# Antibody Fv designs against a virion structural protein

The target is a virion structural protein.

Target sequence: MANVFKLATKANVGVTTVGIYTAPLATTTTIIGITLANISGSGINVAVGITRATADDVSILKNVPIPQGSSLEFMNGNKLVLEATDTLTATSDVSASLDVSVTLLEMT

Starting Fv: VH: QVQLVQSGAEVKKPGASVKVSCKASGYNFTKYNMHWVRQAPGQGLEWMGYIKPEDGETKYNEKFKGKATMTSDTSASTAYMELSSLRSDDTAVYYCARSISEHINLLVYWGQGTTVTVSS VL: DIVMTQSPSTLSASVGDRVTITCKASQSINDWLAWYQQKPGKAPKLLISDADNLQSGVPSRFSGSGSGTEFTLTISSLQPDDFATYFCQQYDDDSPTFGQGTKLEIK

In silico complex, binder last:
Amino acid sequence: MANVFKLATKANVGVTTVGIYTAPLATTTTIIGITLANISGSGINVAVGITRATADDVSILKNVPIPQGSSLEFMNGNKLVLEATDTLTATSDVSASLDVSVTLLEMT
Amino acid sequence: QVQLVQSGAEVKKPGASVKVSCKASGYNFTKYNMHWVRQAPGQGLEWMGYIKPEDGETKYNEKFKGKATMTSDTSASTAYMELSSLRSDDTAVYYCARSISEHINLLVYWGQGTTVTVSS
Amino acid sequence: DIVMTQSPSTLSASVGDRVTITCKASQSINDWLAWYQQKPGKAPKLLISDADNLQSGVPSRFSGSGSGTEFTLTISSLQPDDFATYFCQQYDDDSPTFGQGTKLEIK
């Protein structure tokens, strides 16, 4: 069993939902922290979700406002566990407006 | 265990069409994109496009728009790629490949390949 | 499209040699790069994801490095089983592209 801390990032997230991080094969991942930074000149509304291999997709954040010049750090003391191929996704309502940073631990 | 089993080799004349199948097993077919990759004899790998089985959404490499049509049958866990108006330079091995997730196009599982030969 | 350029196109080497294959992207792809091995008549096999993440069951003599636009695949001590063609692939966007391949031949 190996434990590896990693940072996953995706810049300029816009109106198309994109994958931020997928847990590798034979891997269980604990998401430690998620930072959502508004890099646009306006307020934005963001969504964060998980697509799952063995269950329905779920929203973590849906339609959450982030003001101009602000960021949101989301975990509220809860930890997310991704099983192999589960994917953390993000979307914004404004093109190229959101930078996402994810701190995680991969356990194999 | 994930398996992708493709239909057998095809020999076609110019102007014909061919439909290659890729039957998936060992996973929830609708949760992952199915990609198609071409390899002409002695050449490298060429991404052709993908289909999202959940809703039938496709994305094609511009080179293959109008040549390739990708479909799927979720009840049969099978993806299809049809090539129309075949020419001799369509002679190649065609692979299906499954992505690691719906949103990240890392190709983790590959079919055995289907040889399509176009000759007069 | 993001163009992936591999070098060299063909590499001759002997068992025991250290070999390096490079892949250059036409724009930054961060670390969203994979390496595949393909033997004649076989489908490609994924070796490395995320530029440096070795897949399960792949020998530790394989390693990857790089980020941004320039990436390398290294085989530290070449074995007979390693003679094959190697491809890089970017998956930073919705239209993945492959390098043209590097054929690794026995000298």

All structures and binding outcomes here come from computational prediction, and none is measured.

## CDR-H3 and the light-chain loops

The first design makes the replacement I104N in VH (numbering is sequential along each chain), where the isoleucine rests against target G19, Y21 and T22. The variant's engagement with the target likely intensifies, and it becomes the baseline, the design on which further replacements are made. VH N104 gives up G19 and Y21 but stays against T22 and hydrogen-bonds to it, suggesting that a polar partner suits this threonine better than hydrocarbon alone.

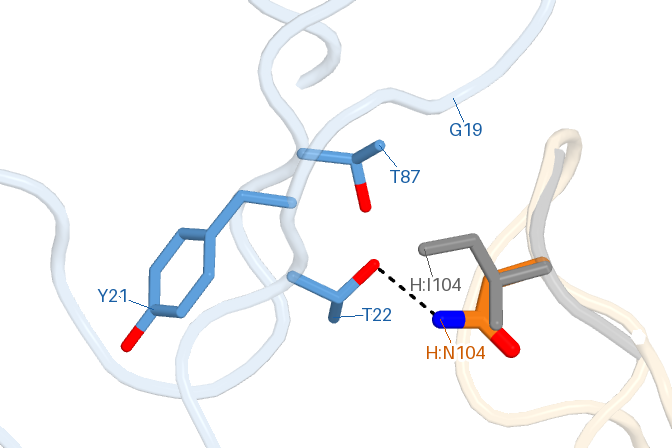
VH I104N beside target G19, Y21 and T22, with the old side chain gray, the new one orange and target residues blue. Dashes in these pictures mark polar contacts in a single prediction; the discussion ignores those that don't recur across predictions.

VL N30Y replaces a CDR-L1 asparagine that only grazes target T9. In terms of predicted binding, it is a step backward from the baseline and is dropped. The tyrosine lies against target K10 and hydrogen-bonds to the backbone of A11. These added contacts do not explain the decline.

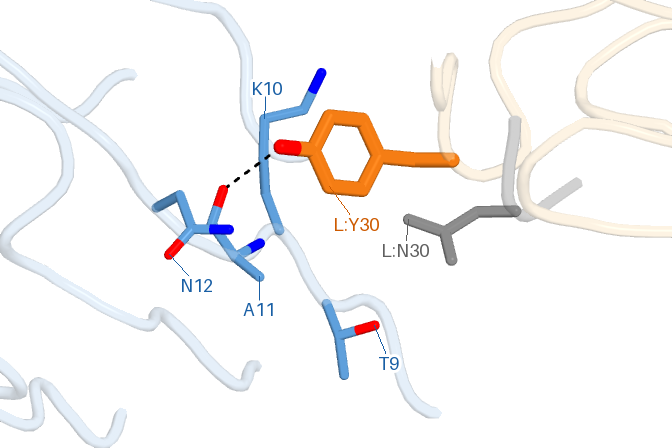
VL N30Y with target T9, K10 and A11.

VL D52A removes a CDR-L2 carboxylate in marginal contact with target K6. With this replacement, predicted binding holds steady, and the baseline is unchanged. The alanine makes no lasting contact, so the original pairing of opposite charges is probably too loose to matter.

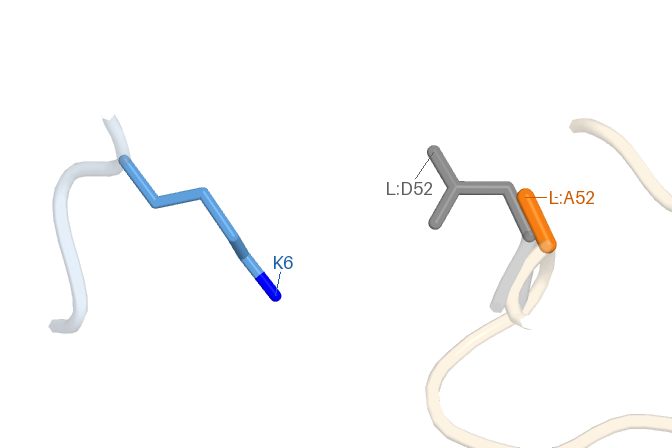
VL D52A with target K6.

## The heavy-chain loops CDR-H1 and CDR-H3

VH Y32K replaces a CDR-H1 tyrosine that, in this baseline, just brushes target A53 and T85. The variant's engagement with the target likely remains steady, and the tyrosine stays. The lysine hydrogen-bonds to T85, a gain perhaps offset by the cost of ordering a flexible side chain.

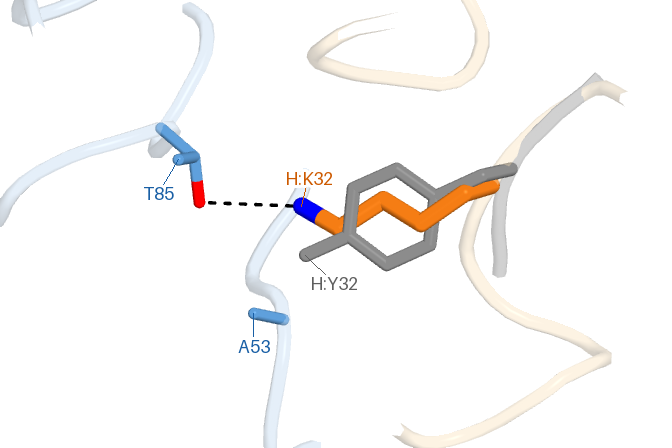
VH Y32K with target A53 and T85.

VH K31H alters the neighboring lysine, which hydrogen-bonds to the backbone of target R52 and A55, leans on A53 and forms a salt bridge with D57. In terms of predicted binding, this is a large step backward, and the lysine is retained. The variant cannot be placed reliably on the target. Histidine is shorter and mostly uncharged, so it probably cannot satisfy the backbone carbonyls and the carboxylate of this target loop as lysine does.

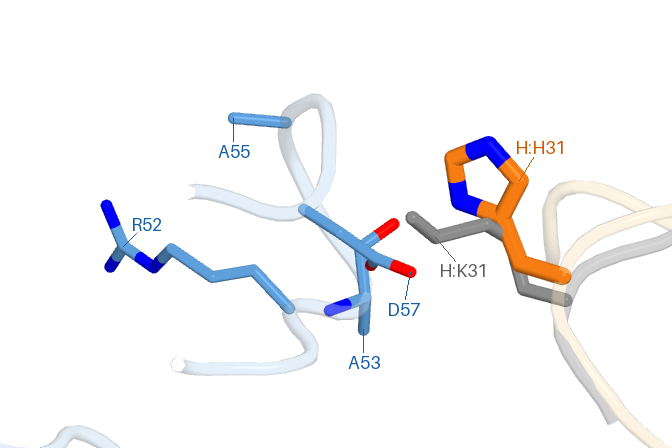
VH K31H with target R52, A53, A55 and D57.

VH N104T exchanges the CDR-H3 asparagine that touches and hydrogen-bonds to target T22. With threonine, predicted binding weakens sharply, and the baseline stands. No dependable bound structure emerges. Threonine may be too short to reproduce the amide's hydrogen bond and too small to supply the packing of the original isoleucine.

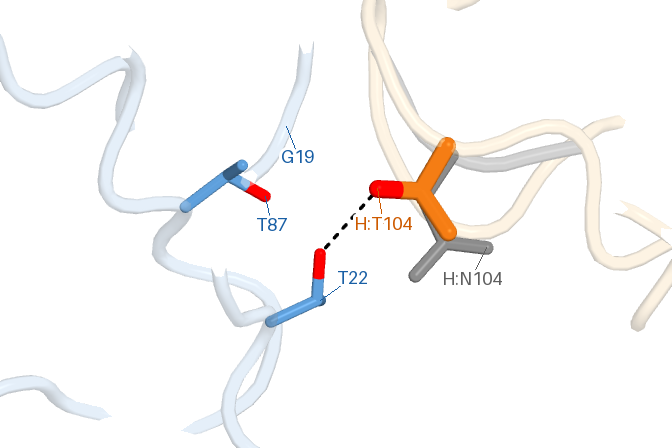
VH N104T with target G19, T22 and T87.

VH S101F replaces a CDR-H3 serine that hydrogen-bonds to target T87. The variant's engagement with the target likely fades severely, so the serine remains. The modelled binding arrangement is uncertain, but phenylalanine has no hydroxyl to offer, and its ring may be too bulky to sit so near the target strand.

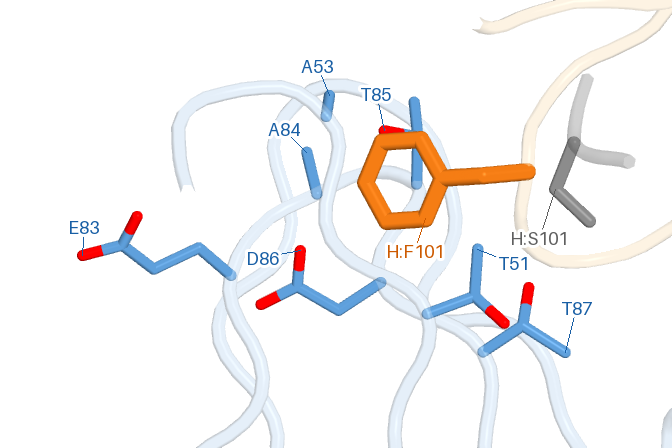
VH S101F laid onto the baseline's pose, with target T51, A53, T85 and T87.

VH H103T shortens a CDR-H3 residue whose ring lies against target T17 and T89. In terms of predicted binding, the design falls far behind the baseline and is set aside. Its position on the target is unresolved. A small, branched side chain plausibly fails to span the surface that the ring covers.

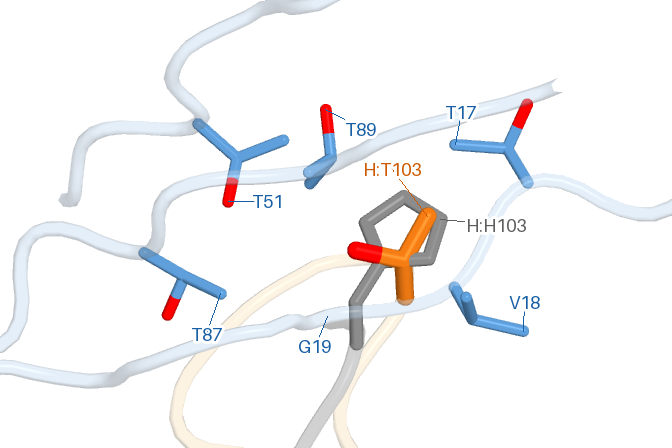
VH H103T with target T17, G19, T51 and T89.

VH H103Y exchanges the same histidine, in contact with target T17 and T89, for tyrosine. With this replacement, predicted binding improves, and the design becomes the baseline, carrying VH I104N with it. The tyrosine keeps those contacts and extends to target T51, while its backbone hydrogen-bonds to that of target G19. Elsewhere, VH K31 loses its packing against target A53. Taken with the threonine result, this suggests that a broad aromatic ring suits the patch, where threonine methyl groups offer some nonpolar surface.

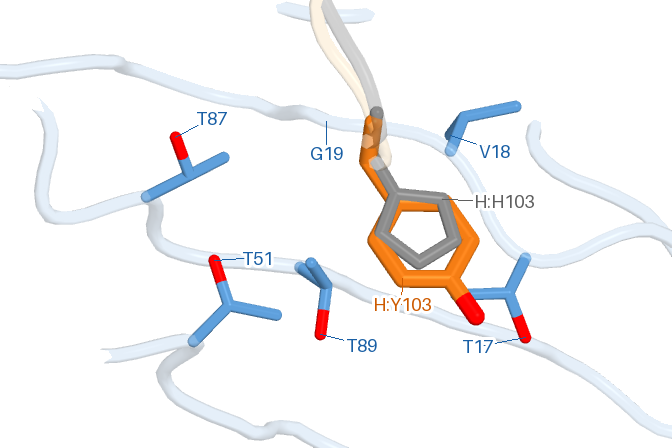
VH H103Y with target T17, G19, T51 and T89.

## The target loop around D57

VH K31N puts a neutral amide in place of the lysine that bonds to the backbone of target R52 and A55 and pairs with D57. The variant's engagement with the target likely fades markedly, and it is not carried forward. The asparagine hydrogen-bonds only to the backbone of target A53, and VH Y32 also settles against A53. These contacts apparently cannot make up for the lost reach and charge.

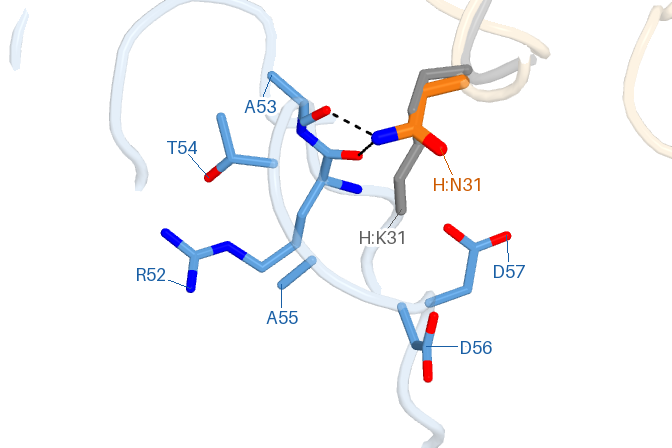
VH K31N with target R52, A53, A55 and D57.

VH E54K reverses the charge of a CDR-H2 glutamate that has no persistent contact with the target. In terms of predicted binding, it is an improvement over the baseline and is adopted. The new lysine forms a salt bridge with target D57, joining VH K31 there. The benefit is probably electrostatic: VH E102 also lies near this aspartate, and trading an acid for a base makes the surrounding binder surface more complementary to it.

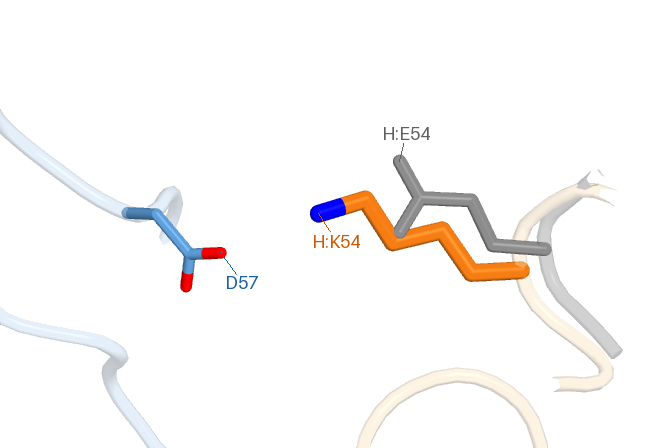
VH E54K with target D57.

VH K31W replaces the CDR-H1 lysine, which now rests on target R52 as well as bonding to the R52 and A55 backbone and pairing with D57. With tryptophan, predicted binding weakens greatly, and the baseline is kept. The indole lies against target A53 and T54 but makes none of the lysine's polar contacts. VH Y32 also loses its hydrogen bond and packing with target T85, and VH V108 parts from target L25. Bulk seems a poor substitute for a long, charged side chain here, even with VH K54 present.

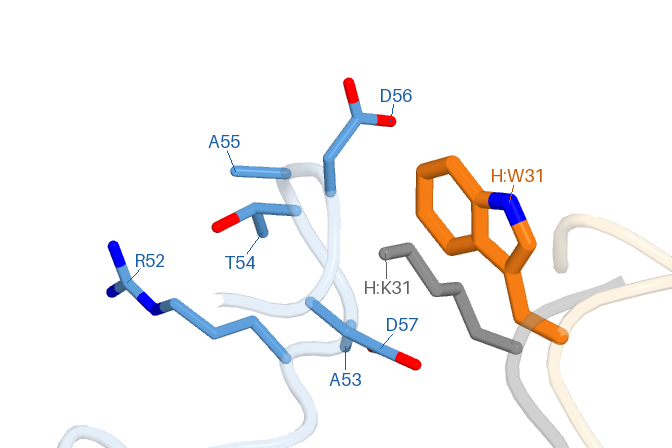
VH K31W with target R52, A53, T54, A55 and D57.

## Contacts along the target strands

VL W32Q replaces a CDR-L1 tryptophan that sits against target I20. The variant's engagement with the target likely remains steady, and the baseline keeps its tryptophan. Glutamine finds no stable partner, which implies that this hydrophobic contact contributes little.

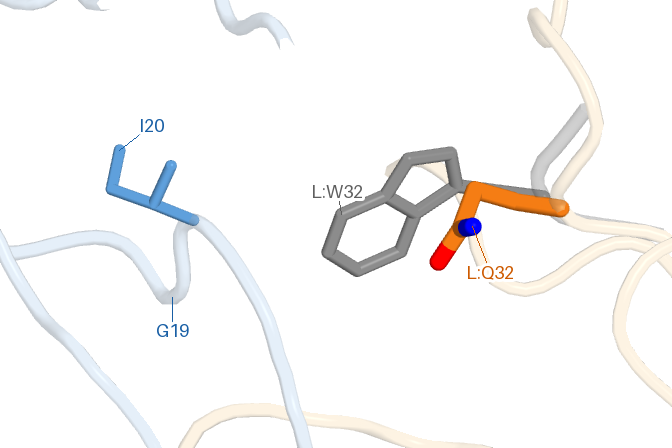
VL W32Q with target G19 and I20.

VH Y32H changes the CDR-H1 tyrosine, which in the current baseline packs against target T85 and hydrogen-bonds to it. In terms of predicted binding, this is a step backward, and it is discarded. The histidine only skims target A53 and T85, although VH K31 gains contact with target A53 and VL W32 with target G19. Because lysine bonds to T85 and is tolerated in an earlier baseline, reach may matter more here than aromatic character.

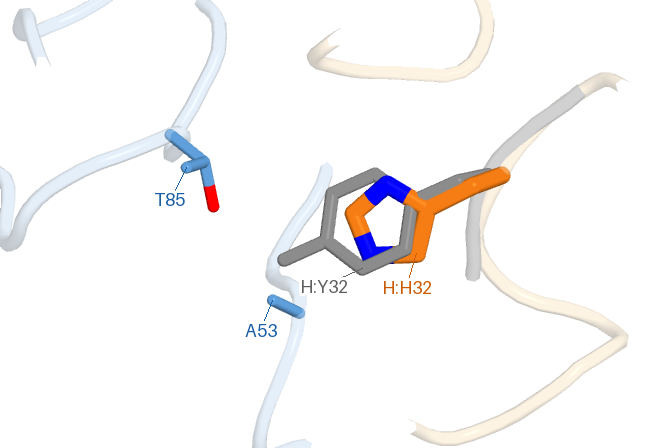
VH Y32H with target A53 and T85.

VH S101F is now made in the baseline containing VH Y103 and K54, where the serine still hydrogen-bonds to target T87. With phenylalanine, predicted binding again weakens sharply, and the serine is retained. As before, there is no trustworthy placement on the target. The repeated result points to a local need for small size, a hydroxyl or both.

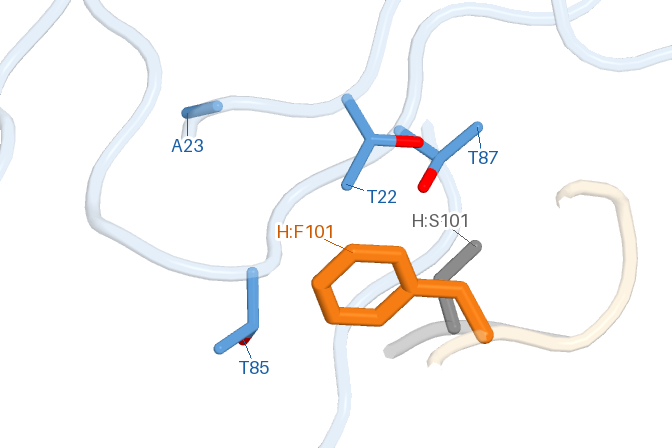
VH S101F with target T22, A23, T85 and T87.

VL N30S shortens the CDR-L1 asparagine, which now hydrogen-bonds to the backbone of target T9. The variant's engagement with the target likely stays about the same, and the baseline is unchanged. Serine makes no consistent contact, so that bond appears dispensable. The position may accept a small residue more readily than a bulky tyrosine.

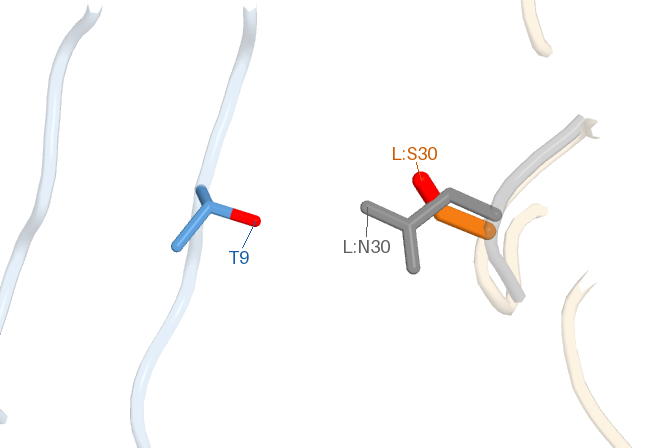
VL N30S with target T9.

## The interface as a whole

The best design combines VH I104N, H103Y and E54K with an unchanged VL. It is predicted to bind far better than the starting Fv, and its interface is modelled with confidence.

Final Fv: VH: QVQLVQSGAEVKKPGASVKVSCKASGYNFTKYNMHWVRQAPGQGLEWMGYIKPKDGETKYNEKFKGKATMTSDTSASTAYMELSSLRSDDTAVYYCARSISEYNNLLVYWGQGTTVTVSS VL: DIVMTQSPSTLSASVGDRVTITCKASQSINDWLAWYQQKPGKAPKLLISDADNLQSGVPSRFSGSGSGTEFTLTISSLQPDDFATYFCQQYDDDSPTFGQGTKLEIK

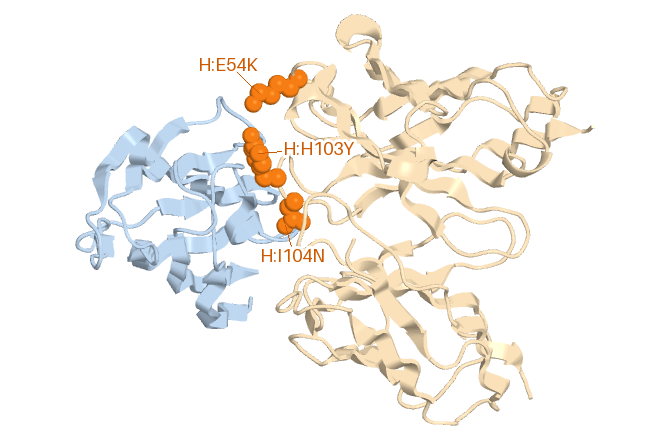
The final complex, with the target pale blue, the binder pale orange and the side chains at VH I104N, H103Y and E54K as orange spheres.

The predictions favor an interface carried by the heavy chain, with positive charge facing target D57. Lysine is preferred at VH 31, where it also reaches the backbone of target R52 and A55, and at VH 54. Across the target's threonine-rich surface, they favor serine at VH 101 for T87, a large aromatic ring at VH 103 for T17, T51 and T89, and asparagine at VH 104 for T22. VH 32 appears to need a hydrogen-bonding side chain long enough to reach target T85.

The predictions disfavor giving up the lysine at VH 31, and likewise histidine at VH 32, phenylalanine at VH 101, threonine at VH 103 or 104, and tyrosine at VL 30. Smaller side chains are individually tolerated at VL 30, 32 and 52, without predicted gain. The salt bridge between VL D92 and target K10 appears in both the starting and final models, but its importance is untested.